# Designing a nanobody against a PemK/MazF family toxin

The target is a type II toxin-antitoxin system PemK/MazF family toxin from a Campylobacteraceae bacterium: MKRIEQGDIYLVNFGRKYNSEIGKIRPAVIVQHDMLNRTLPHVRYKGVLVVPLTTDDVITEYKITVSKRENLHKDSFIIANWICTIDYTHILFEKGRLTKLRAQEIEELKKRICALM

The starting binder is a nanobody (VHH): QVQLVESGGGPVEAGGSLRLSCAASGRTSSIEEMAWFRQAPGKEREFLSVLQFAVPWTSIADSVKGRFTMSRDPAKITVYLQMNGLKPEDTAVYYCAAGRDSNYSDRPPPDEFDDWGQGTQVTVSS

Modelled complex:
């Protein structure tokens, strides 16, 4: 089972059945704590909490900028209010990890997500 | 609004090579993906290749894999289709397309693209 960590950004297949996206595959950041990530091999339902990214630079309080780096070749924006759960098998590991958020970016994302509730 | 202009088509002998270019102008900062399609006489428009600007890889149709390669100019919104080992069955009008949103599909359908070029003719003689 491929290891995932909080802040990792992968391509994720959101699928038509989840109906949470217009697009079927999008970059997404893994937002759940690494304690949850480490338990995935030992649980039946392998849900992973993620937030999608977009390159559409629309001004919103829910958007966090992620500058291009590593395999993320265009400035992108995390849409914090689109947080959702996907199945572990929907992560496109064969495409590789695009990048990983810096610690400060993870803390900002947590603040934005918490502010939605 | 985005304008797309294809170039580099023309006649070529079987076994030869061509490099098509598609230059985008207008609101190019809104372009998320670009693709190549072709349409032979009497046939439906066929997907060839797609590139999403946010990621490093491209996707290419199985029918031309190993012969055709898509690339981009790092400095401007221009994409290329390198076509090697050309065959008479590659004769078609080649179209460039651009989309403002991407589903990151390996084979997006034509209706996912917002803007299209007028096409460039490629004719492969035996």
């Amino acid at each position: 089972m491929k290891r995932i960590e909080q802040g990792d950004i992968y391509l994720v297949n959101f699928g038509r059945k989840y109906n949470s996206e217009i697009g079927k595959i999008r970059p997404a950041v893994i937002v759940q704590h690494d304690m949850l990530n480490r338990t995935l091999p030992h649980v039946r339902y392998k849900g992973v909490l993620v937030v999608p990214l977009t390159t559409d630079d629309v001004i919103t309080e829910y958007k966090i900028t992620v500058s291009k780096r590593e395999n993320l070749h265009k400035d992108s924006f995390i849409i914090a209010n689109w947080i959702c759960t996907i199945d572990y098998t929907h992560i496109l590991f064969e495409k590789g990890r695009l990048t990983k958020l810096r610690a400060q970016e993870i803390e900002e994302l947590k603040k934005r997500i918490c502010a939605l509730m | 609004q985005v304008q797309l202009v294809e170039s580099g088509g023309g006649p070529v002998e079987a076994g030869g090579s061509l490099r098509l270019s598609c230059a985008a102008s207008g609101r190019t900062s809104s372009i998320e993906e670009m693709a190549w399609f072709r349409q032979a006489p009497g046939k439906e428009r066929e997907f060839l290749s797609v590139l999403q600007f946010a990621v490093p890889w491209t996707s290419i149709a199985d029918s031309v894999k190993g012969r055709f390669t898509m690339s981009r100019d790092p400095a401007k919104i221009t994409v290329y289709l390198q076509m090697n080992g050309l065959k008479p069955e590659d004769t078609a009008v080649y179209y460039c397309a651009a989309g403002r949103d991407s589903n990151y599909s390996d084979r997006p359908p034509p209706d996912e693209f917002d803007d299209w070029g007028q096409g460039t003719q490629v004719t492969v003689s035996s």

The site on the target combines strand residues (Leu11, Asn13, Ile25 to Pro27, Leu98), loop residues (Glu21 to Lys24, Thr54, Thr55, Asn71 to Lys74, Leu92) and helical Lys95. Numbering runs sequentially along each chain, without an antibody scheme.

All structures and binding outcomes here are computational estimates, and none has been measured. Each design changes the incumbent, the best binder so far. The first incumbent is the starting nanobody, which cannot be placed reliably on the target.

## Design 1

Pro56Ile + Asn103Ala, in CDR2 and CDR3 respectively, is predicted to bind worse. Both positions gain hydrophobic side chains, but neither this design nor its parent docks convincingly, so contacts cannot explain the difference. The incumbent stays.

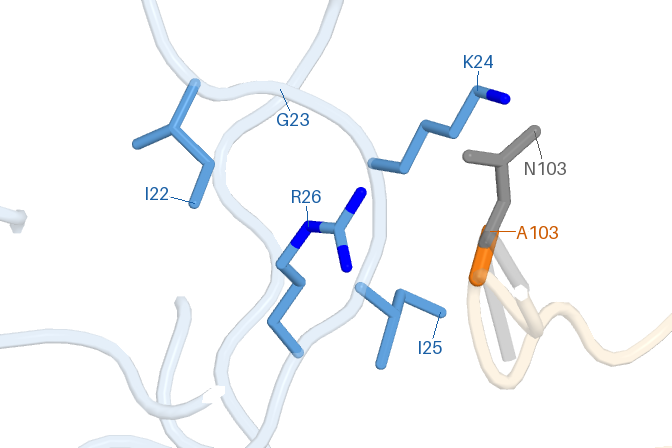
Asn103Ala near target Ile22 to Arg26, with the old side chain gray, the new one orange and target residues blue. The close-ups each come from a single predicted structure, whose polar contacts are dashed; the description keeps to bonds found in a majority of the models.

## Design 2

Val55Met, in CDR2, outperforms in silico and becomes the incumbent. A credible complex appears, with the methionine resting against target Leu11 and Leu98. Its long, flexible side chain probably reaches a hydrophobic patch that valine is too short to cover.

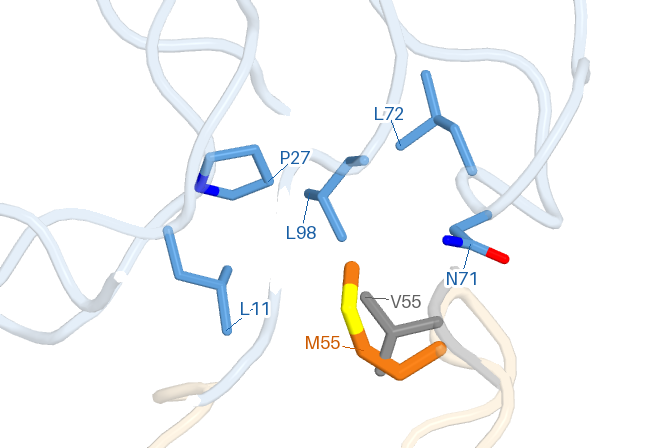
Val55Met with target Leu11, Pro27 and Leu98.

## Design 3

Pro56Ala + Ser59Glu + Tyr104Thr is predicted to be severely damaging and is dropped. In the incumbent's CDR2, Pro56 lies against target Asn71 and His73, while Ser59 grazes target Lys95. CDR3's Tyr104 covers target Leu11, Ile25 and Pro27 and shares a backbone hydrogen bond with that isoleucine. The variant has no dependable binding mode, and no single change can be blamed.

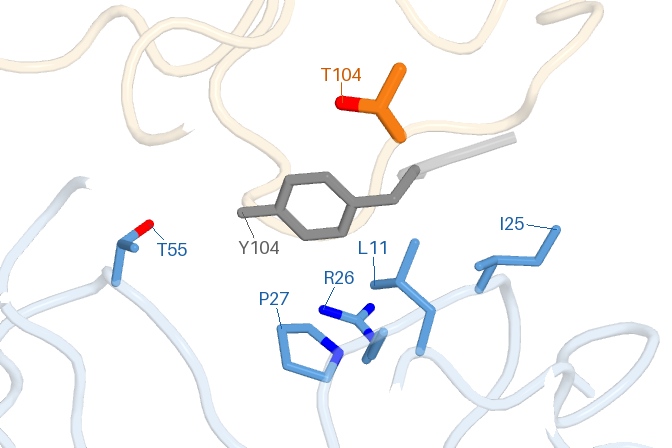
Tyr104Thr, laid onto the earlier design's pose, with target Leu11, Ile25 and Pro27.

## Design 4

With Glu32Arg + Ala54Val + Ser102Ala, the modelled interaction gets much weaker and the placement becomes uncertain, so the incumbent stays. CDR1's Glu32 hydrogen-bonds to target Thr55 and forms a salt bridge with target Lys74, which arginine could repel. Valine may also crowd the spot where binder Ala54 touches that lysine and pairs backbones with target His73. Binder Ser102 only brushes target Ile25 and Arg26.

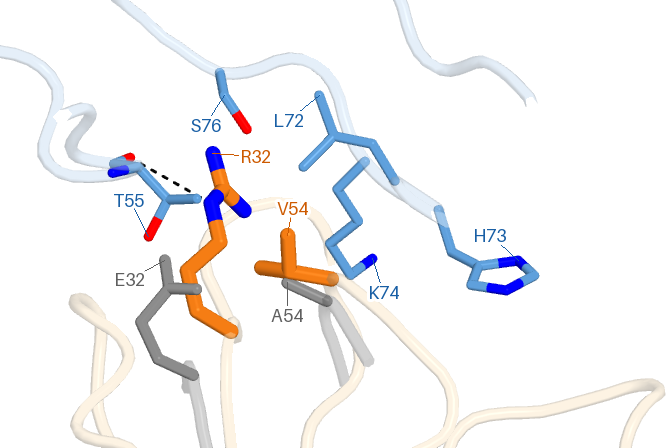
Ala54Val and Glu32Arg with target Thr55, His73 and Lys74.

## Design 5

Tyr104Ala + Asp106Tyr, both in CDR3, is predicted to bind better and is carried forward. Binder Ala104 keeps the backbone bond and contact with target Ile25 but gives up target Leu11 and Pro27. Binder position 106 trades a salt bridge with target Lys95 for ring contact with target Ile25.

The pose shifts too. Binder Met55 gains target Pro27 and cedes target Leu98 to binder Pro56, while binder Trp57 moves from target Leu11 and Leu98 to Ile25. Better burial of that isoleucine may explain the gain, which belongs to the pair.

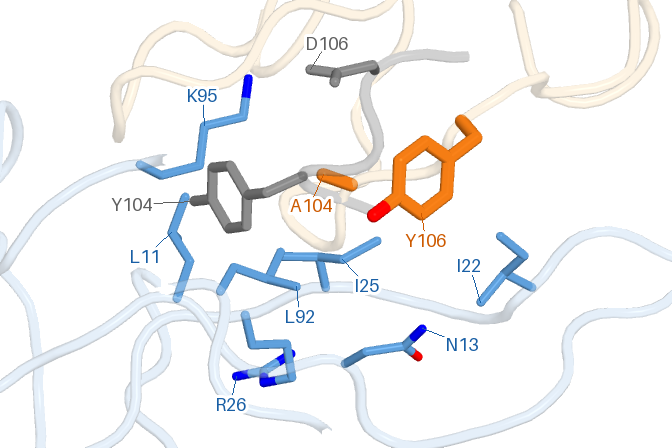
Tyr104Ala and Asp106Tyr with target Leu11, Ile25 and Lys95.

## Design 6

Asn103Tyr underperforms badly in silico and is discarded. The binder's asparagine sits against target Lys24 and hydrogen-bonds to target Arg26. With tyrosine, no reliable complex emerges, suggesting that in this setting the ring cannot replace the small polar amide.

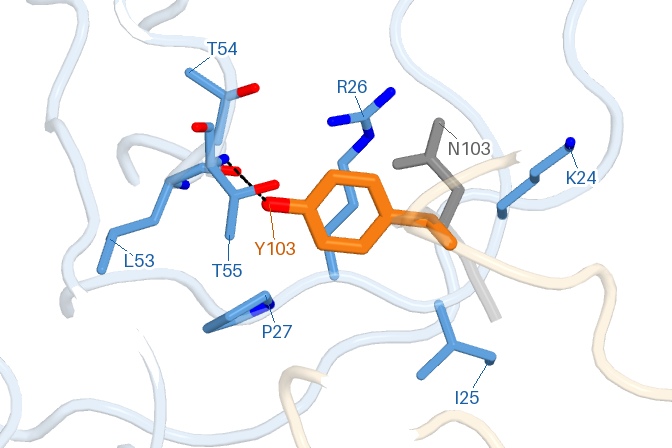
Asn103Tyr with target Lys24 and Arg26.

## Design 7

Glu32Asp + Met55Phe + Asn103Tyr is predicted to bind far better and becomes the incumbent. The shorter acid retains its bonds to target Thr55 and Lys74. Binder Phe55 covers target Leu11 and Pro27, without methionine's contact with target Arg26. Binder Tyr103 lies along target Lys24 and Arg26, whose long side chains can support a ring.

Binder Ser102 now hydrogen-bonds to target Arg26, and binder Ser29 gains a backbone hydrogen bond to target Lys74. Binder Pro56 leaves target Leu98, and binder Asp101 loses its salt bridge with target Lys24. Since Asn103Tyr alone is predicted to be damaging, its effect evidently depends on one or both accompanying changes.

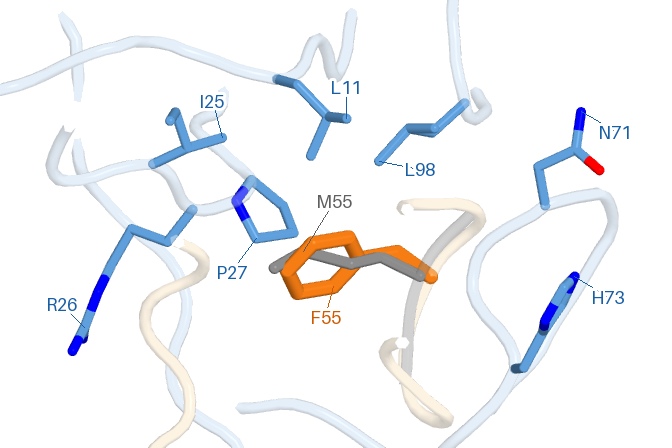
Met55Phe with target Leu11, Arg26 and Pro27.

## Design 8

Phe53Arg, in CDR2, is predicted to bind much worse and is not kept. The phenylalanine only skims target His73 and Lys74, and arginine skims just the histidine. Binder Ile31 also loses its backbone hydrogen bond to target Lys74. A positive charge nearby may displace that lysine, or the ring may help shape the binder's loops.

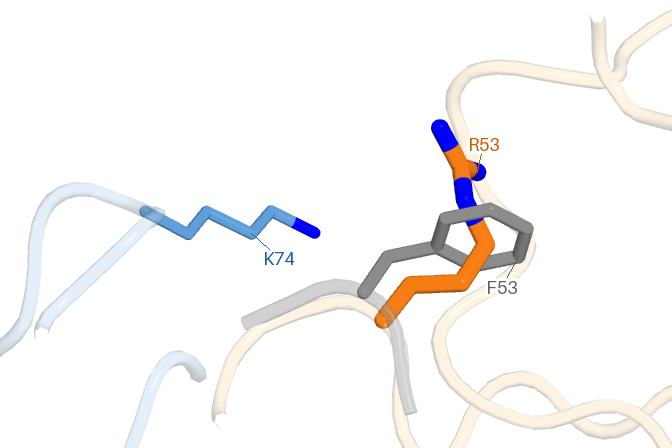
Phe53Arg beside target Lys74.

## Design 9

Phe53Asp + Trp57Phe + Thr58Gln, all in CDR2, weakens the modelled interaction, leaving the incumbent in place. Binder Asp53 gains a salt bridge with target Lys74, and binder Pro56 regains target Leu98. However, the smaller ring at binder position 57 keeps target Ile25 but loses target Lys95, which binder position 58 still only grazes. Binder Ser29 loses its bond to target Lys74, and binder Ala104 its packing with target Ile25. Together these losses seem to outweigh the new charge pair.

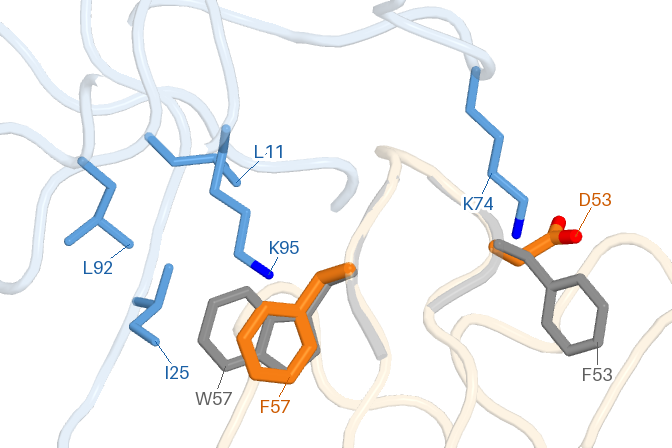
Trp57Phe and Phe53Asp with target Ile25, Lys74 and Lys95.

## Design 10

Phe55Gly + Pro56Val is predicted to be highly damaging and is rejected. Glycine removes the ring covering target Leu11 and Pro27, while valine replaces the rigid proline against target Asn71 and His73. Lost burial and a looser CDR2 could each explain why the complex is no longer well defined.

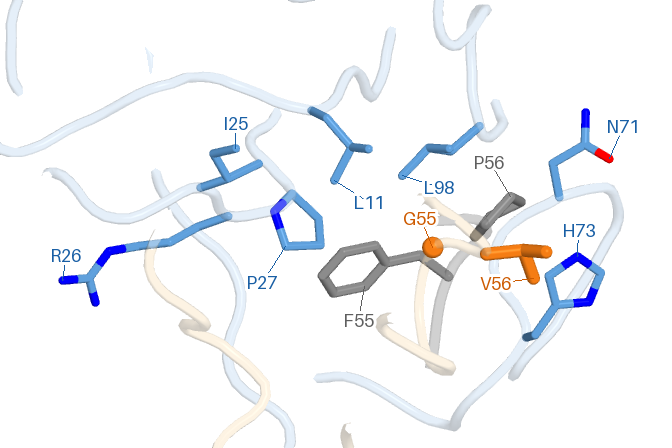
Phe55Gly and Pro56Val with target Leu11, Pro27, Asn71 and His73.

## Design 11

Tyr103Leu underperforms in silico, so tyrosine stays. Leucine still contacts target Lys24 and Arg26, but binder Ser102 switches its hydrogen bond from target Arg26 to target Thr55. In this background, a flat ring may suit the two basic side chains better than a branched aliphatic group.

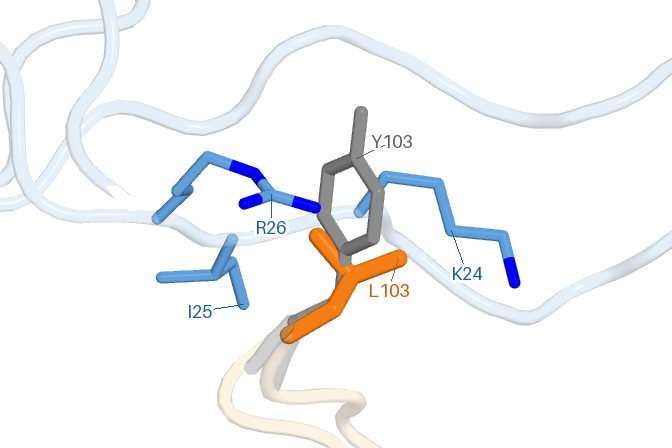
Tyr103Leu with target Lys24 and Arg26.

## Design 12

Ala104Ile makes the modelled interaction much weaker and is dropped. The backbone bond to target Ile25 survives, but the packing against it disappears despite the larger side chain. Size alone is an incomplete explanation, since tyrosine fits here in the earlier pose. Branching next to the backbone may be the problem, a feature shared by threonine in design 3.

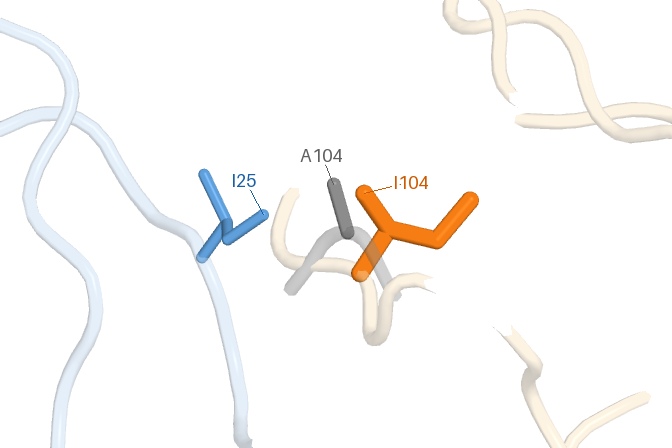
Ala104Ile beside target Ile25.

## Design 13

Phe55Asn + Ser105Gly is predicted to bind far worse and is set aside, with no trustworthy docking. Asparagine is a polar substitute for the ring on target Leu11 and Pro27. Glycine removes the CDR3 hydroxyl that hydrogen-bonds to the backbone of target Gly23. Either loss could matter.

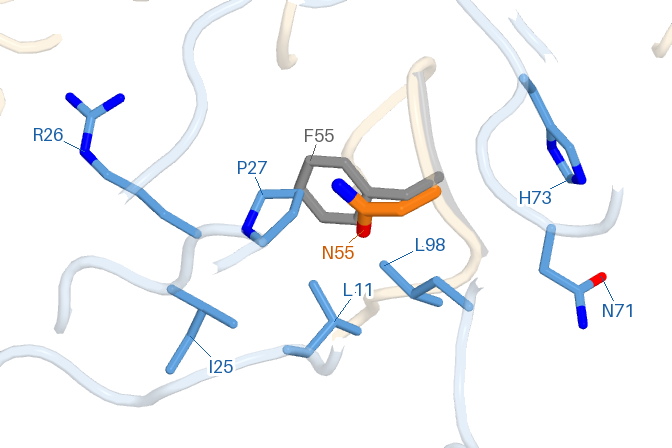
Phe55Asn with target Leu11 and Pro27.

## Design 14

Phe53Asn + Phe55Asn + Thr58Tyr underperforms heavily in silico, and the incumbent stands. The binder's placement is again unresolved. Its Phe53 and Thr58 make only glancing contacts, so losing the ring over target Leu11 and Pro27, as in design 13, is a plausible but unproven cause.

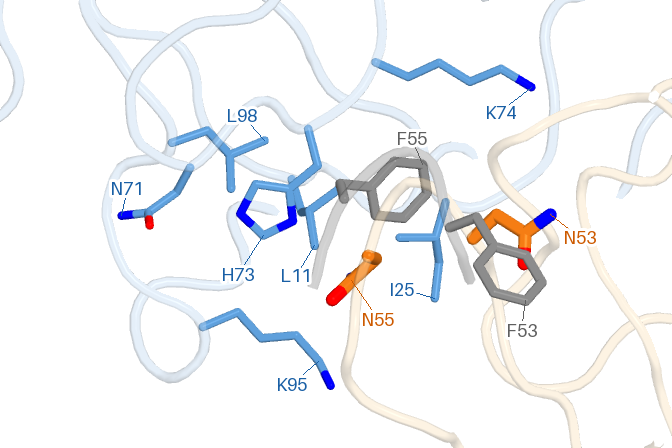
Phe55Asn and Phe53Asn with target Leu11, His73 and Lys74.

## Design 15

With Phe55Asp + Ser102Leu, the modelled interaction gets far weaker, and neither change is kept. No convincing complex forms. Both swaps appear to mismatch the surface: aspartate brings a charge to hydrophobic target Leu11 and Pro27, and leucine cannot reproduce serine's hydrogen bond to target Arg26.

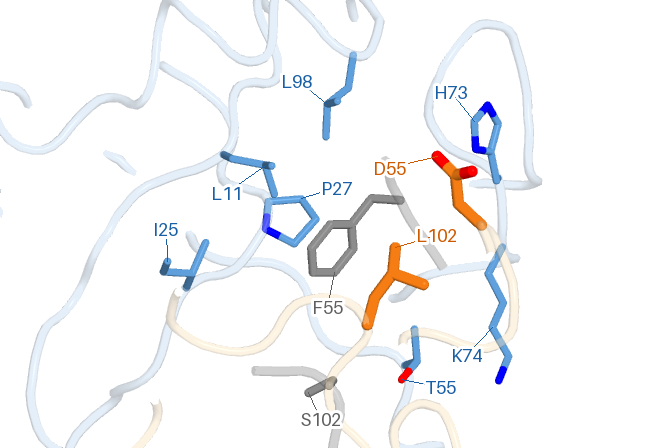
Ser102Leu and Phe55Asp with target Leu11, Pro27 and Thr55.

## Design 16

Phe53Asp + Phe55Leu is predicted to bind much worse and is discarded. The complex cannot be modelled reliably, although design 9 docks with the same aspartate. This casts suspicion on the leucine without isolating it. Covering target Leu11 and Pro27 may take reach and shape as well as hydrophobicity.

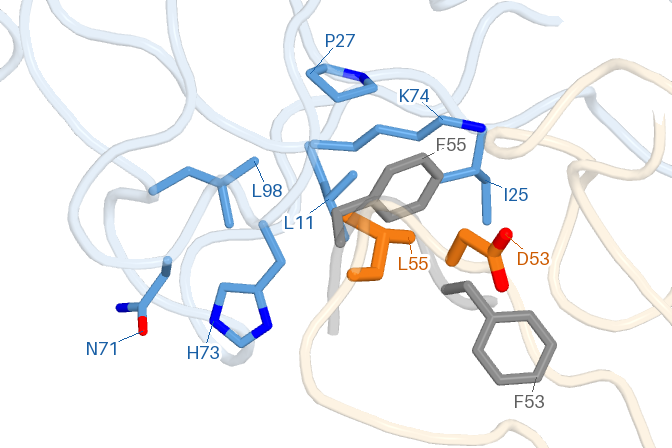
Phe55Leu and Phe53Asp with target Leu11, Pro27 and Lys74.

## Design 17

Arg107Lys, in CDR3, is predicted to be tolerated, performing about the same without displacing the incumbent. Arginine makes a salt bridge and a backbone hydrogen bond with target Glu21, whereas lysine merely brushes target Ile22. The contacts do not explain why losing both bonds costs so little.

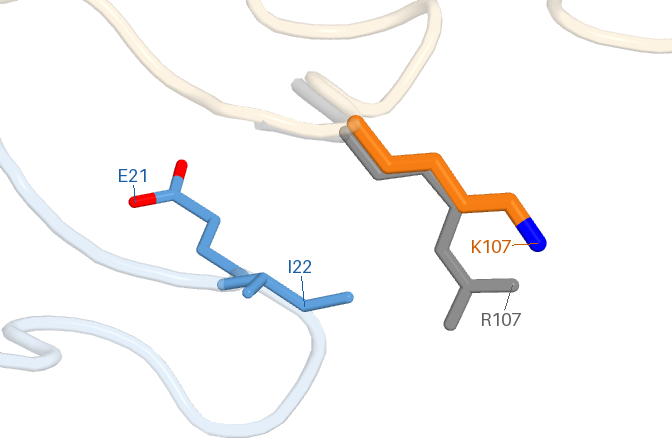
Arg107Lys with target Glu21 and Ile22.

## What the predictions favor

The best binder overall is design 7: QVQLVESGGGPVEAGGSLRLSCAASGRTSSIDEMAWFRQAPGKEREFLSVLQFAFPWTSIADSVKGRFTMSRDPAKITVYLQMNGLKPEDTAVYYCAAGRDSYASYRPPPDEFDDWGQGTQVTVSS

It carries Glu32Asp + Val55Phe + Asn103Tyr + Tyr104Ala + Asp106Tyr, has a confidently modelled interface and is predicted to bind far better than the start.

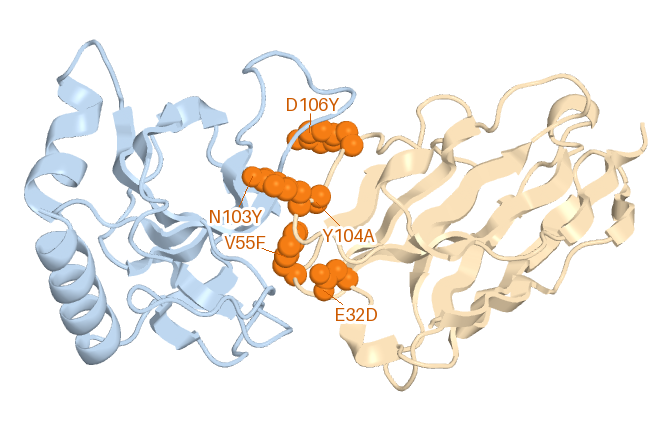
The final complex, with the target pale blue, the binder pale orange and side chains that differ from the start as orange spheres.

The predictions favor a hydrophobic center. Binder position 55 suits phenylalanine or methionine over target Leu11 and Pro27, with binder Pro56 against target Asn71 and His73. Binder Trp57, Ala104 and Tyr106 surround target Ile25.

Around this center, they favor an acid at binder position 32 for target Thr55 and Lys74, and backbone hydrogen bonds from binder Ser29, Ile31, Ala54 and Ala104. Binder Ser102 and Ser105 supply hydroxyls for target Arg26 and Gly23, though neither is tested alone. Tyrosine suits binder position 103, along target Lys24 and Arg26, but only as seen alongside binder Asp32 and Phe55. Binder position 107 accepts arginine or lysine.

The models argue against positive charge near target Lys74, side chains branched next to the backbone at binder position 104, and small, polar or branched residues at binder position 55. Much of this evidence comes from combined changes, with Phe53Arg and Ala104Ile giving the most direct warnings.